# Interface edits in an antibody Fv designed against a crAss001_48 related protein

The target is a crAss001_48 related protein from Jeotgalibaca porci, possibly a single domain of it. Its site is largely helical and mixes hydrophobic with charged side chains.

Target sequence: MQLNETIKLMNSDDYQDRFKAEYKQLSIRLQGLERMLYMYEMDKLSFEPKCSQELLASQALSMRTYQAILEERARIENIQLYQVG

Starting Fv: VH: DVQLQESGPSLVKPSQTLSLTCSVTGDSLVLNALSWIRKFPGNRLEYMGFVLDKDGSLYNPSLKSRISITRDTSKNQYYLDLNSVTTEDTATYYCANYFLNYWGQGTLVTVSA VL: DIVLTQSPATLSVTPGNSVSLSCRASQSIDNGAHWYQQKSHESPRLLIKYADVRASGIPSRFSGSGSGTDFTLSINSVETEDFGMYFCQQSGGSPETFGGGTKLEIK

Predicted complex (target, then binder):
């Protein structure tokens, strides 16, 4: 699911749809930030970020913690975050 | 470059705590986080969890009641404690960085009476 | 847990030929699939990160492709040092999981 594809779920009347959208949006953004940090470590980044690597890494760690909390909430509430069909 | 090395006992008795140390040398890590992974007999790999910089460890739910991953930033060392082990915990234990592109050499831990 | 199914379990190849290894995820993991090589008595070695990004020092004969649920590791012109185990791993969901591996062996 691409980021723009989460918009419909974010606006759903169904709580579980909104929860899945929040989790998916966070996960996509986190993957993007982590990929950027990986490329930076490998000296393959095509631009120079204005923020320090330390600040951006702190953001990634905060987002990972948020993601883990959503994963635990989903287990407790029986929400299938990655439903197949 | 970053070098990781596991150390600890190679034999642990059932019901005891398995305790391992990962020492990190060389360049600083981009994310100051470290993961533990284990490989069982039969080539099955299991991600155990990681420790974050200041206040956070995230664990595989299957291990959450028994596992602790901690660090000592002054020594640049990371620790794995796995409580109440059984023979099913026999595996080669690896530490690795957040991106899993730097791995230690691994240490075989056998759980046997 | 997101299950990664690798196929085939064993792949016999004559050096110089090309092969493709498959990893299928039970759910979409976007581009969060990674590939490792592990030879006997060695640690895993990262080959491909984020489906298609070759890791530092990895020969160009290794390449990755795919997104969503279906991922492929390709080895063009297999060399004798390439024999060993190959694992896929996902970081798109919790907990992170590994596939069961594909053994690449000499035919």
């Amino acid at each position: 699911m691409q980021l723009n594809e989460t918009i419909k779920l974010m606006n759903s009347d169904d709580y579980q749809d909104r929860f899945k959208a929040e989790y998916k949006q966070l996960s996509i953004r986190l993957q993007g930030l982590e990929r950027m940090l990986y490329m930076y470590e490998m000296d393959k980044l095509s631009f120079e970020p204005k923020c320090s690597q330390e600040l951006l890494a702190s953001q990634a760690l905060s987002m990972r913690t948020y993601q883990a909390i959503l994963e635990e909430r989903a287990r407790i509430e029986n929400i299938q975050l990655y439903q197949v069909g | 470059d970053v070098q990781l090395q596991e150390s600890g006992p190679s034999l642990v008795k059932p019901s005891q705590t398995l305790s391992l140390t990962c020492s990190v040398t060389g360049d600083s890590l981009v994310l100051n986080a470290l993961s533990w992974i284990r490989k069982f007999p039969g080539n099955r790999l299991e991600y155990m969890g990681f420790v974050l910089d200041k206040d956070g460890s995230l664990y595989n739910p299957s291990l959450k009641s028994r596992i602790s991953i901690t660090r000592d930033t002054s020594k640049n060392q990371y620790y794995l404690d796995l409580n109440s082990v059984t023979t099913e915990d026999t595996a080669t234990y690896y530490c690795a960085n957040y991106f899993l592109n730097y791995w230690g050499q691994g240490t075989l831990v056998t759980v046997s009476a | 847990d997101i299950v990664l199914t690798q196929s085939p379990a064993t792949l016999s190849v004559t050096p110089g030929n090309s092969v493709s290894l498959s990893c299928r995820a039970s759910q979409s993991i976007d581009n969060g699939a990674h590939w490792y090589q592990q030879k006997s008595h060695e640690s895993p070695r990262l080959l491909i990160k984020y489906a298609d990004v070759r890791a530092s020092g990895i020969p160009s004969r290794f390449s990755g492709s795919g997104s969503g649920t279906d991922f492929t590791l390709s080895i063009n012109s297999v060399e004798t040092e390439d024999f060993g185990m190959y694992f896929c791993q996902q970081s798109g969901g919790s907990p992170e999981t590994f596939g069961g591996g594909t053994k690449l062996e000499i035919k």

Binder residues carry HC (heavy chain) or LC (light chain), and unprefixed residues belong to the target. Numbering is sequential along each chain rather than by an antibody scheme. All structures and outcomes here are computed, not measured.

Initially, HC Y98, HC F99 and LC Y50 cover the helical face from E34 to Y38. HC L31, HC F50 and HC L52 lie along A57, L61 and R64, while LC S94 hydrogen-bonds to E71. This design is the first running best.

## Round 1

With HC L31I and LC Y50I/G93L, the binder's predicted hold on the target loosens. HC I31 still rests on A57 and L61, and LC L93 adds packing against Y23 and Y82. In CDR-L2, LC I50 keeps R35 but gives up the aromatic contact with Y38, a possible cost.

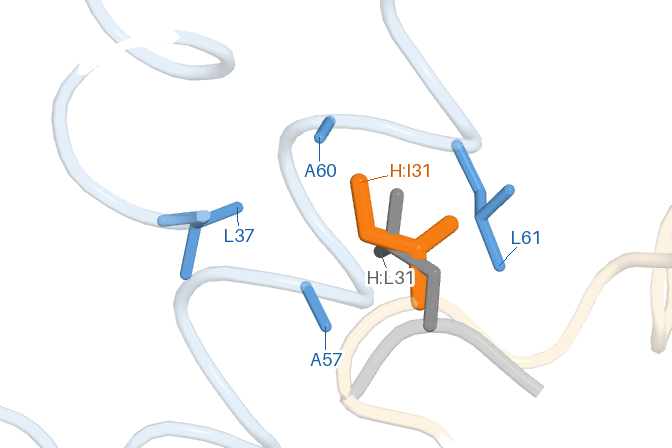
HC L31I near A57 and L61, with the old side chain gray, the new one orange and target residues blue. Dashes in these pictures mark polar contacts in a single prediction; only those that persist from model to model count as bonds in the text.

## Round 2

When HC V30A and LC K49R/Y50K are modeled, the complex is destabilized. HC A30 and LC R49 preserve contacts with E41 and Y38, respectively. LC K50 trades packing on R35 and Y38 for a salt bridge to E34 and a hydrogen bond to Q31, which may not repay the lost ring.

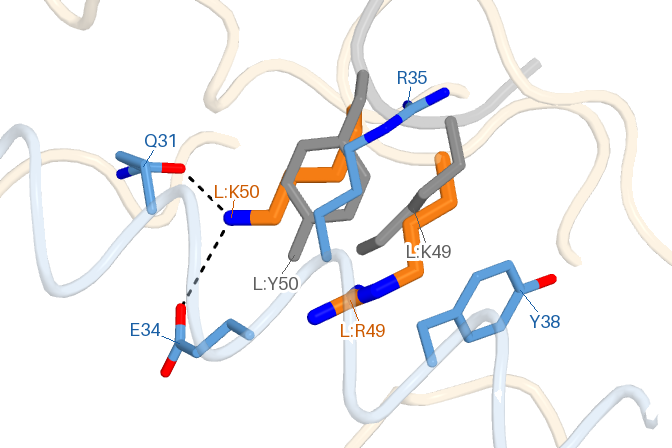
LC K49R/Y50K with Q31, E34, R35 and Y38.

## Round 3

For LC D30N/Y50R/S94F, the prediction is sharply reduced binding. No reliable pose emerges, so the new contacts are unknown. The edits remove the charge that pairs with K24 and a hydroxyl near E71, and place an arginine where it could repel R35.

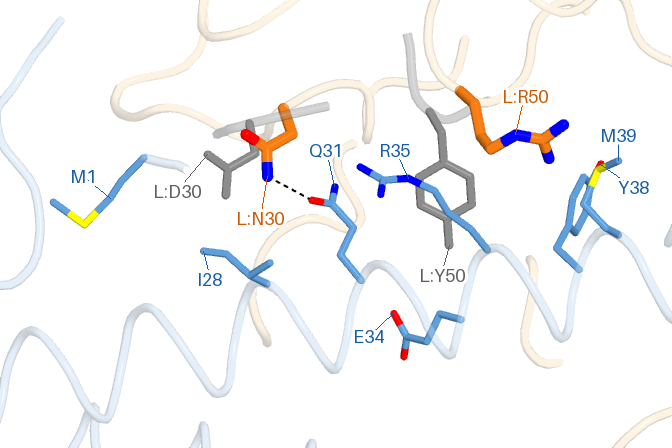
LC D30N/Y50R with Q31, E34, R35 and Y38.

## Round 4

For the HC V30K/Y98L/F99I variant, predicted affinity falls far below that of the running best. HC K30 leaves E41, HC L98 contacts L61 and R64 instead of E34, and HC I99 keeps Y38 but loses E34 and L37. The two CDR-H3 rings may cover this helix in a way that smaller aliphatic groups cannot.

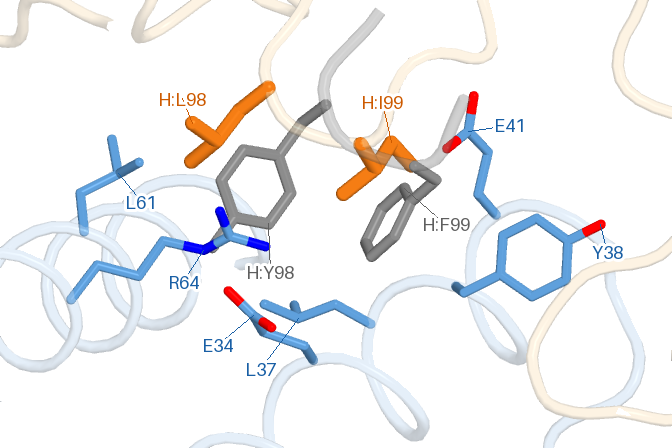
HC Y98L/F99I with E34, L37, Y38, L61 and R64.

## Round 5

Computed binding strength for HC F99V with LC Y50L/G93R seems lower than for the running best. HC V99 retains only Y38, and LC L50 only R35. LC R93 gains a hydrogen bond to Y23, but thinner packing around E34 and loss of the LC D30 salt bridge to K24 plausibly outweigh it.

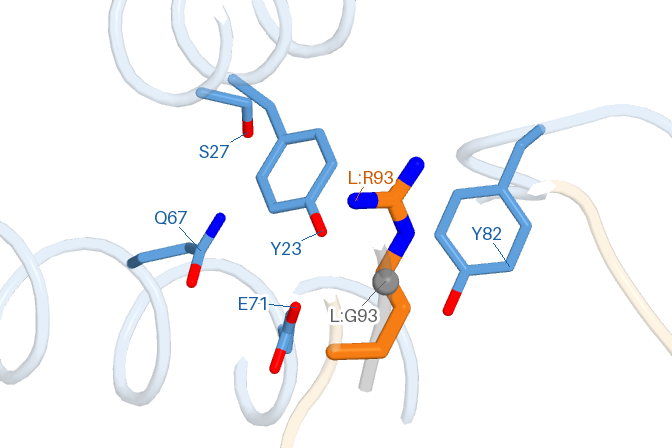
LC G93R with Y23, E71 and Y82.

## Round 6

With LC S28Y/S56E/G93E, the modeled hold is essentially unchanged. LC Y28 settles on M1, while LC E56 only grazes M42. LC E93 packs against Y23 and Y82 but sits near the like-charged E71, so gains and costs may cancel. The starting design remains the running best.

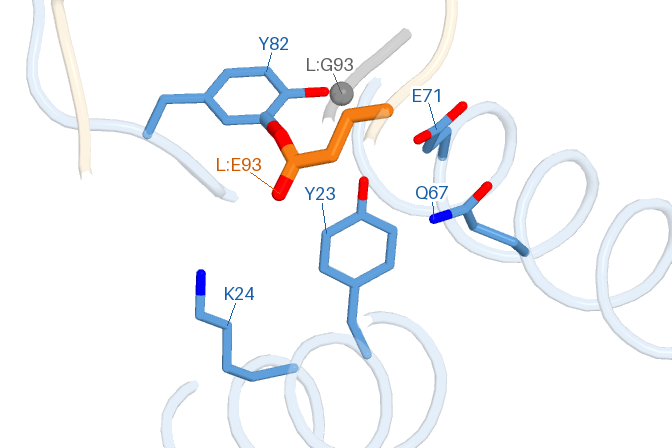
LC G93E with Y23, E71 and Y82.

## Round 7

When LC N31D/G32L/E96Y is modeled, the complex is stabilized. Two CDR-L1 positions that scarcely reached Q31 now engage: LC D31 forms a salt bridge with R35, and LC L32 supplies a side chain to lie against Q31. These gains may outweigh the salt bridge to R64 that LC Y96 gives up, although no edit is tested alone. All three are carried forward.

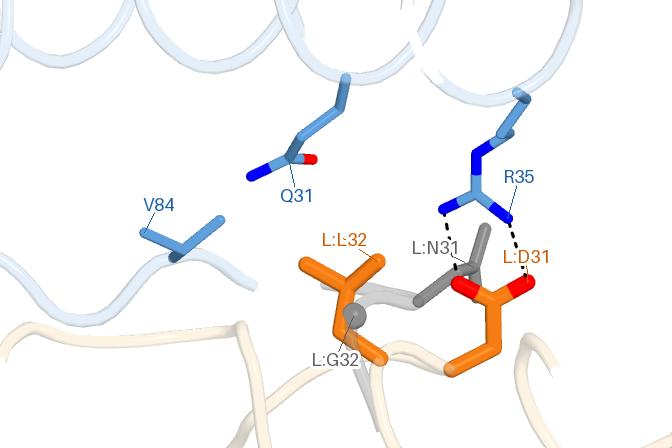
LC N31D/G32L with Q31 and R35.

## Round 8

The prediction for HC N97R/F99H with LC Q27F is reduced binding. HC R97 gains a salt bridge to E41, and LC F27 contacts Y82 in place of Q83. The smaller, more polar HC H99 keeps L37 and Y38 but loses E34, which may contribute to the decline.

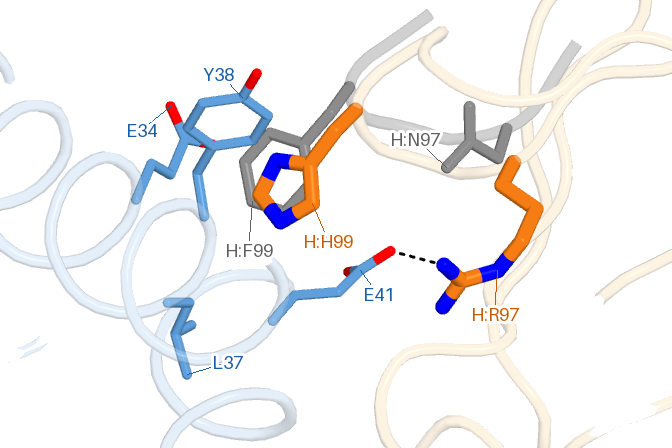
HC N97R/F99H with E34, L37, Y38 and E41.

## Round 9

For HC Y98G/F99V with LC V53I, expected affinity drops steeply relative to the running best. The binder cannot be placed with confidence, leaving the fate of the M39 contact made by LC V53 unknown. Stripping both CDR-H3 rings from the surface around E34 is a likely cause, and glycine may also make the loop more flexible.

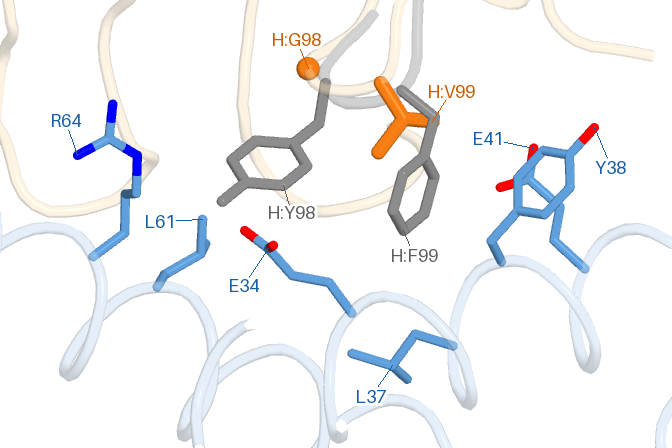
HC Y98G/F99V laid onto the earlier design's pose, with E34, L37, Y38 and L61.

## Round 10

Predicted binding for HC F99I with LC R54G/S56E seems much weaker than for the running best. The pose shifts, and HC I99 meets Y38 and E41 without reaching E34 or L37. LC G54 loses the backbone hydrogen bond to K44. New packing of LC E56 against M42 apparently does not compensate.

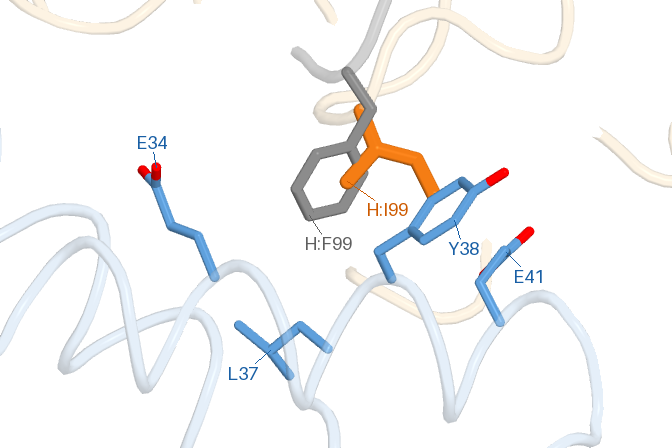
HC F99I with E34, L37, Y38 and E41.

## Round 11

With HC N97A and LC D31S/S94P, the computed hold loosens greatly. The binder adopts a different pose, with HC A97 making no lasting contact. LC S31 loses the salt bridge to R35, and LC P94, lacking both a hydroxyl and a backbone NH, touches E71 without hydrogen bonding. Either polar loss could matter.

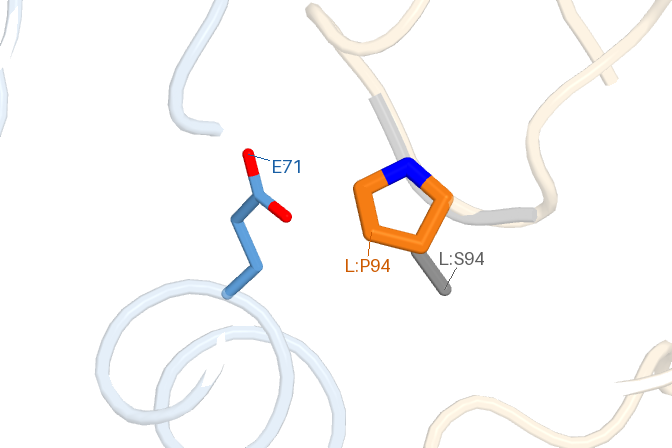
LC S94P beside E71, with the old binder laid onto the new pose.

## Round 12

When HC F50L/L52F and LC S94L are modeled, the stability of the complex is about the same. HC L50 loses R64, and HC F52 keeps L61 but not T65. LC L94 picks up packing on R64 and bonds to E71 through its backbone, perhaps balancing those losses. The edits are not kept.

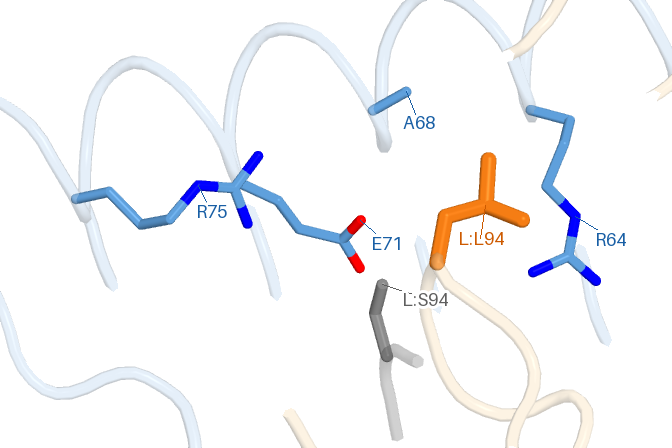
LC S94L with R64, A68 and E71.

## Round 13

HC L52Q/F99Y with LC K49I is predicted to reduce binding. In a shifted pose, HC Y99 gains E41 and a hydrogen bond to Q53, but neither it nor HC Y98 packs against E34. Even an added hydroxyl may therefore disturb this fit. HC Q52 also loses T65, while LC I49 stays on Y38.

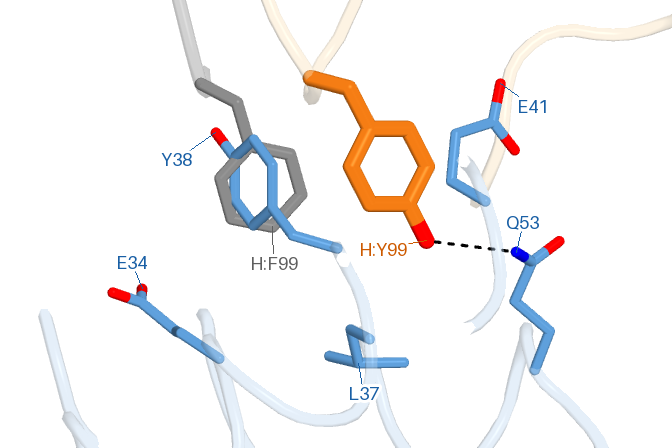
HC F99Y with E34, Y38, E41 and Q53.

## Round 14

For HC Y102R with LC V53E/G92A, predicted affinity rises above that of the running best. LC A92 makes a new backbone hydrogen bond to Q67, whereas HC R102 has no persistent contact and LC E53 loses its packing on M39. The pose shifts, bringing HC N97 into a hydrogen bond with E41 and moving HC F50 from R64 to L61. The benefit may come partly from this reseating, and all three edits are carried forward.

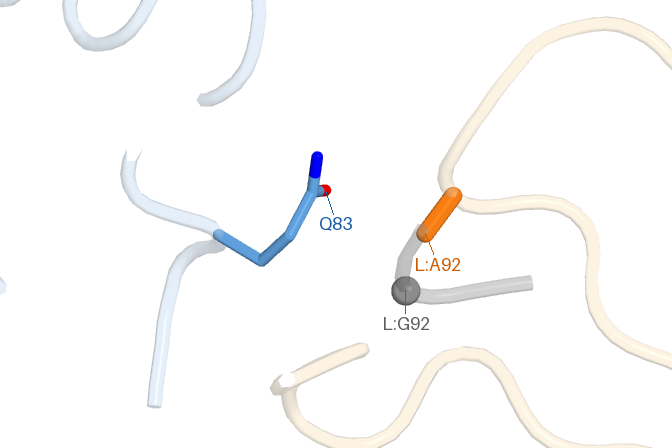
LC G92A with Q83.

## Round 15

Modeled binding strength for HC D53K/K54S with LC G93S seems level with the running best. HC K53 and HC S54 only brush E54 and S58, respectively. LC S93 adds a hydrogen bond to E71 without evident net benefit, and the edits are dropped.

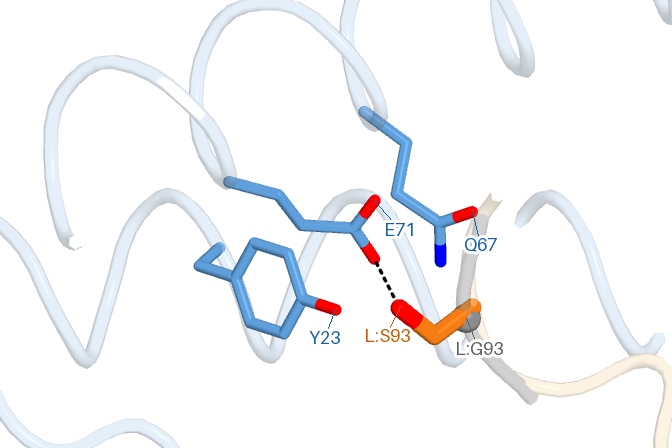
LC G93S with Y23, Q67 and E71.

## Round 16

With HC N32H/L52S/S57T, the predicted hold is about the same. HC S52 keeps L61 but releases A57, which HC H32 now covers along with Q53. HC T57 stays peripheral. Added packing on L61 and A68 may offset contacts lost at E41 and Q31, and the running best stands.

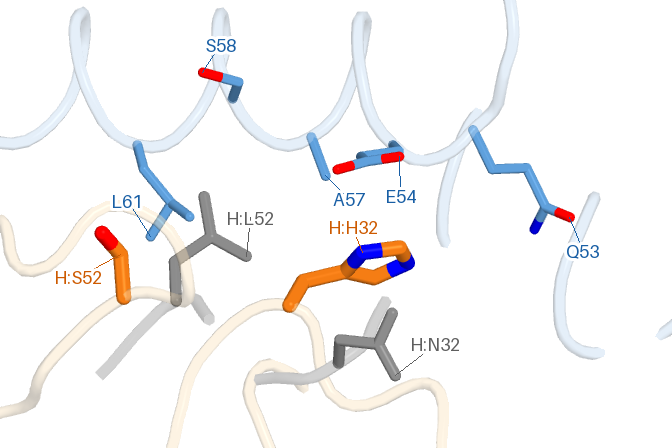
HC N32H/L52S with Q53, A57 and L61.

## Round 17

When HC L52V and LC D30N/Y50D are modeled, the complex is essentially unaffected. HC V52 preserves packing on A57 and L61. LC N30 loses its hydrogen bond to Q31, but LC D31 supplies one. LC D50 replaces ring packing on R35 and Y38 with a salt bridge to R35, suggesting that a complementary charge can stand in for the ring. The edits are not kept.

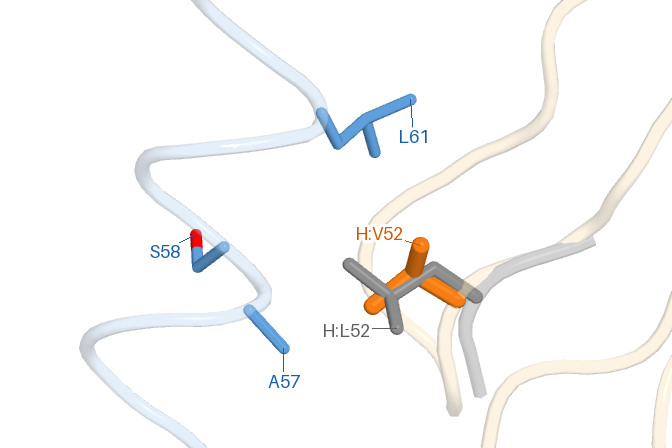
HC L52V with A57, S58 and L61.

## Round 18

The prediction for HC L52S/S57T with LC G93S is no appreciable change in binding. HC S52 again retains only L61, HC T57 makes no stable contact, and LC S93 bonds to E71. HC A33 and HC Y98 gain packing on L61, possibly making up for the lost leucine.

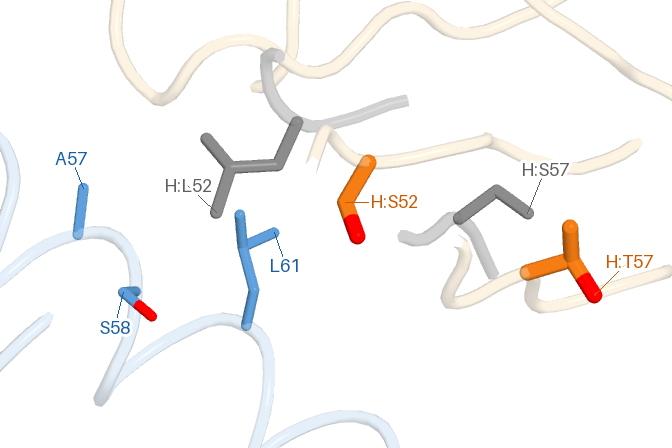
HC L52S/S57T with A57, S58 and L61.

## Final design and target preferences

The overall best is the round 14 design, carrying HC Y102R and LC N31D/G32L/V53E/G92A/E96Y. It is predicted to bind better than the starting design, and its interface is modeled with confidence.

Final Fv: VH: DVQLQESGPSLVKPSQTLSLTCSVTGDSLVLNALSWIRKFPGNRLEYMGFVLDKDGSLYNPSLKSRISITRDTSKNQYYLDLNSVTTEDTATYYCANYFLNRWGQGTLVTVSA VL: DIVLTQSPATLSVTPGNSVSLSCRASQSIDDLAHWYQQKSHESPRLLIKYADERASGIPSRFSGSGSGTDFTLSINSVETEDFGMYFCQQSAGSPYTFGGGTKLEIK

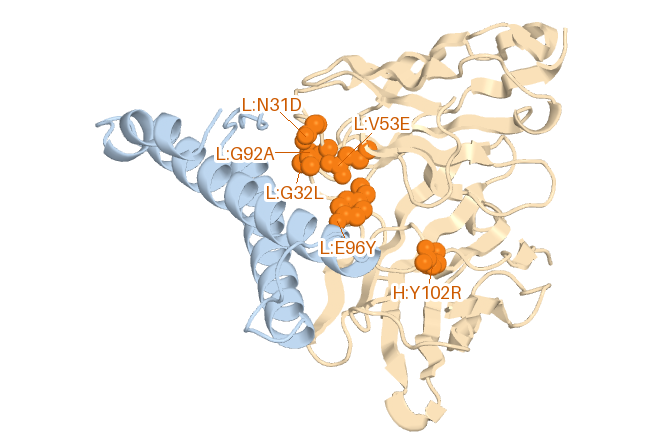
The whole final complex, with the target pale blue, the binder pale orange and side chains that differ from the start as orange spheres.

Because the edits come in groups, preferences at single positions are inferences. The predictions most consistently favor an aromatic CDR-H3 core, with HC Y98 hydrogen bonding to E34 and HC F99 spanning E34, L37 and Y38. Beside it, they favor an acidic LC D31 facing R35, a hydrophobic LC L32 against Q31, and tyrosine at LC 50, where aspartate is also tolerated.

Along the stretch from A57 to E71, the favored design uses hydrophobic packing from HC L31, HC F50, HC L52 and HC L58. LC S91, LC A92 and LC S94 add backbone hydrogen bonds to R64, Q67 and E71, respectively, and LC Y96 also engages R64. HC 52 accepts several sizes of side chain, while extra contacts from LC 93 bring no evident gain.

The predictions argue against replacing either CDR-H3 ring, even with another aromatic at HC 99, and against aliphatic or basic residues at LC 50. On thinner evidence, they also disfavor proline or phenylalanine at LC 94.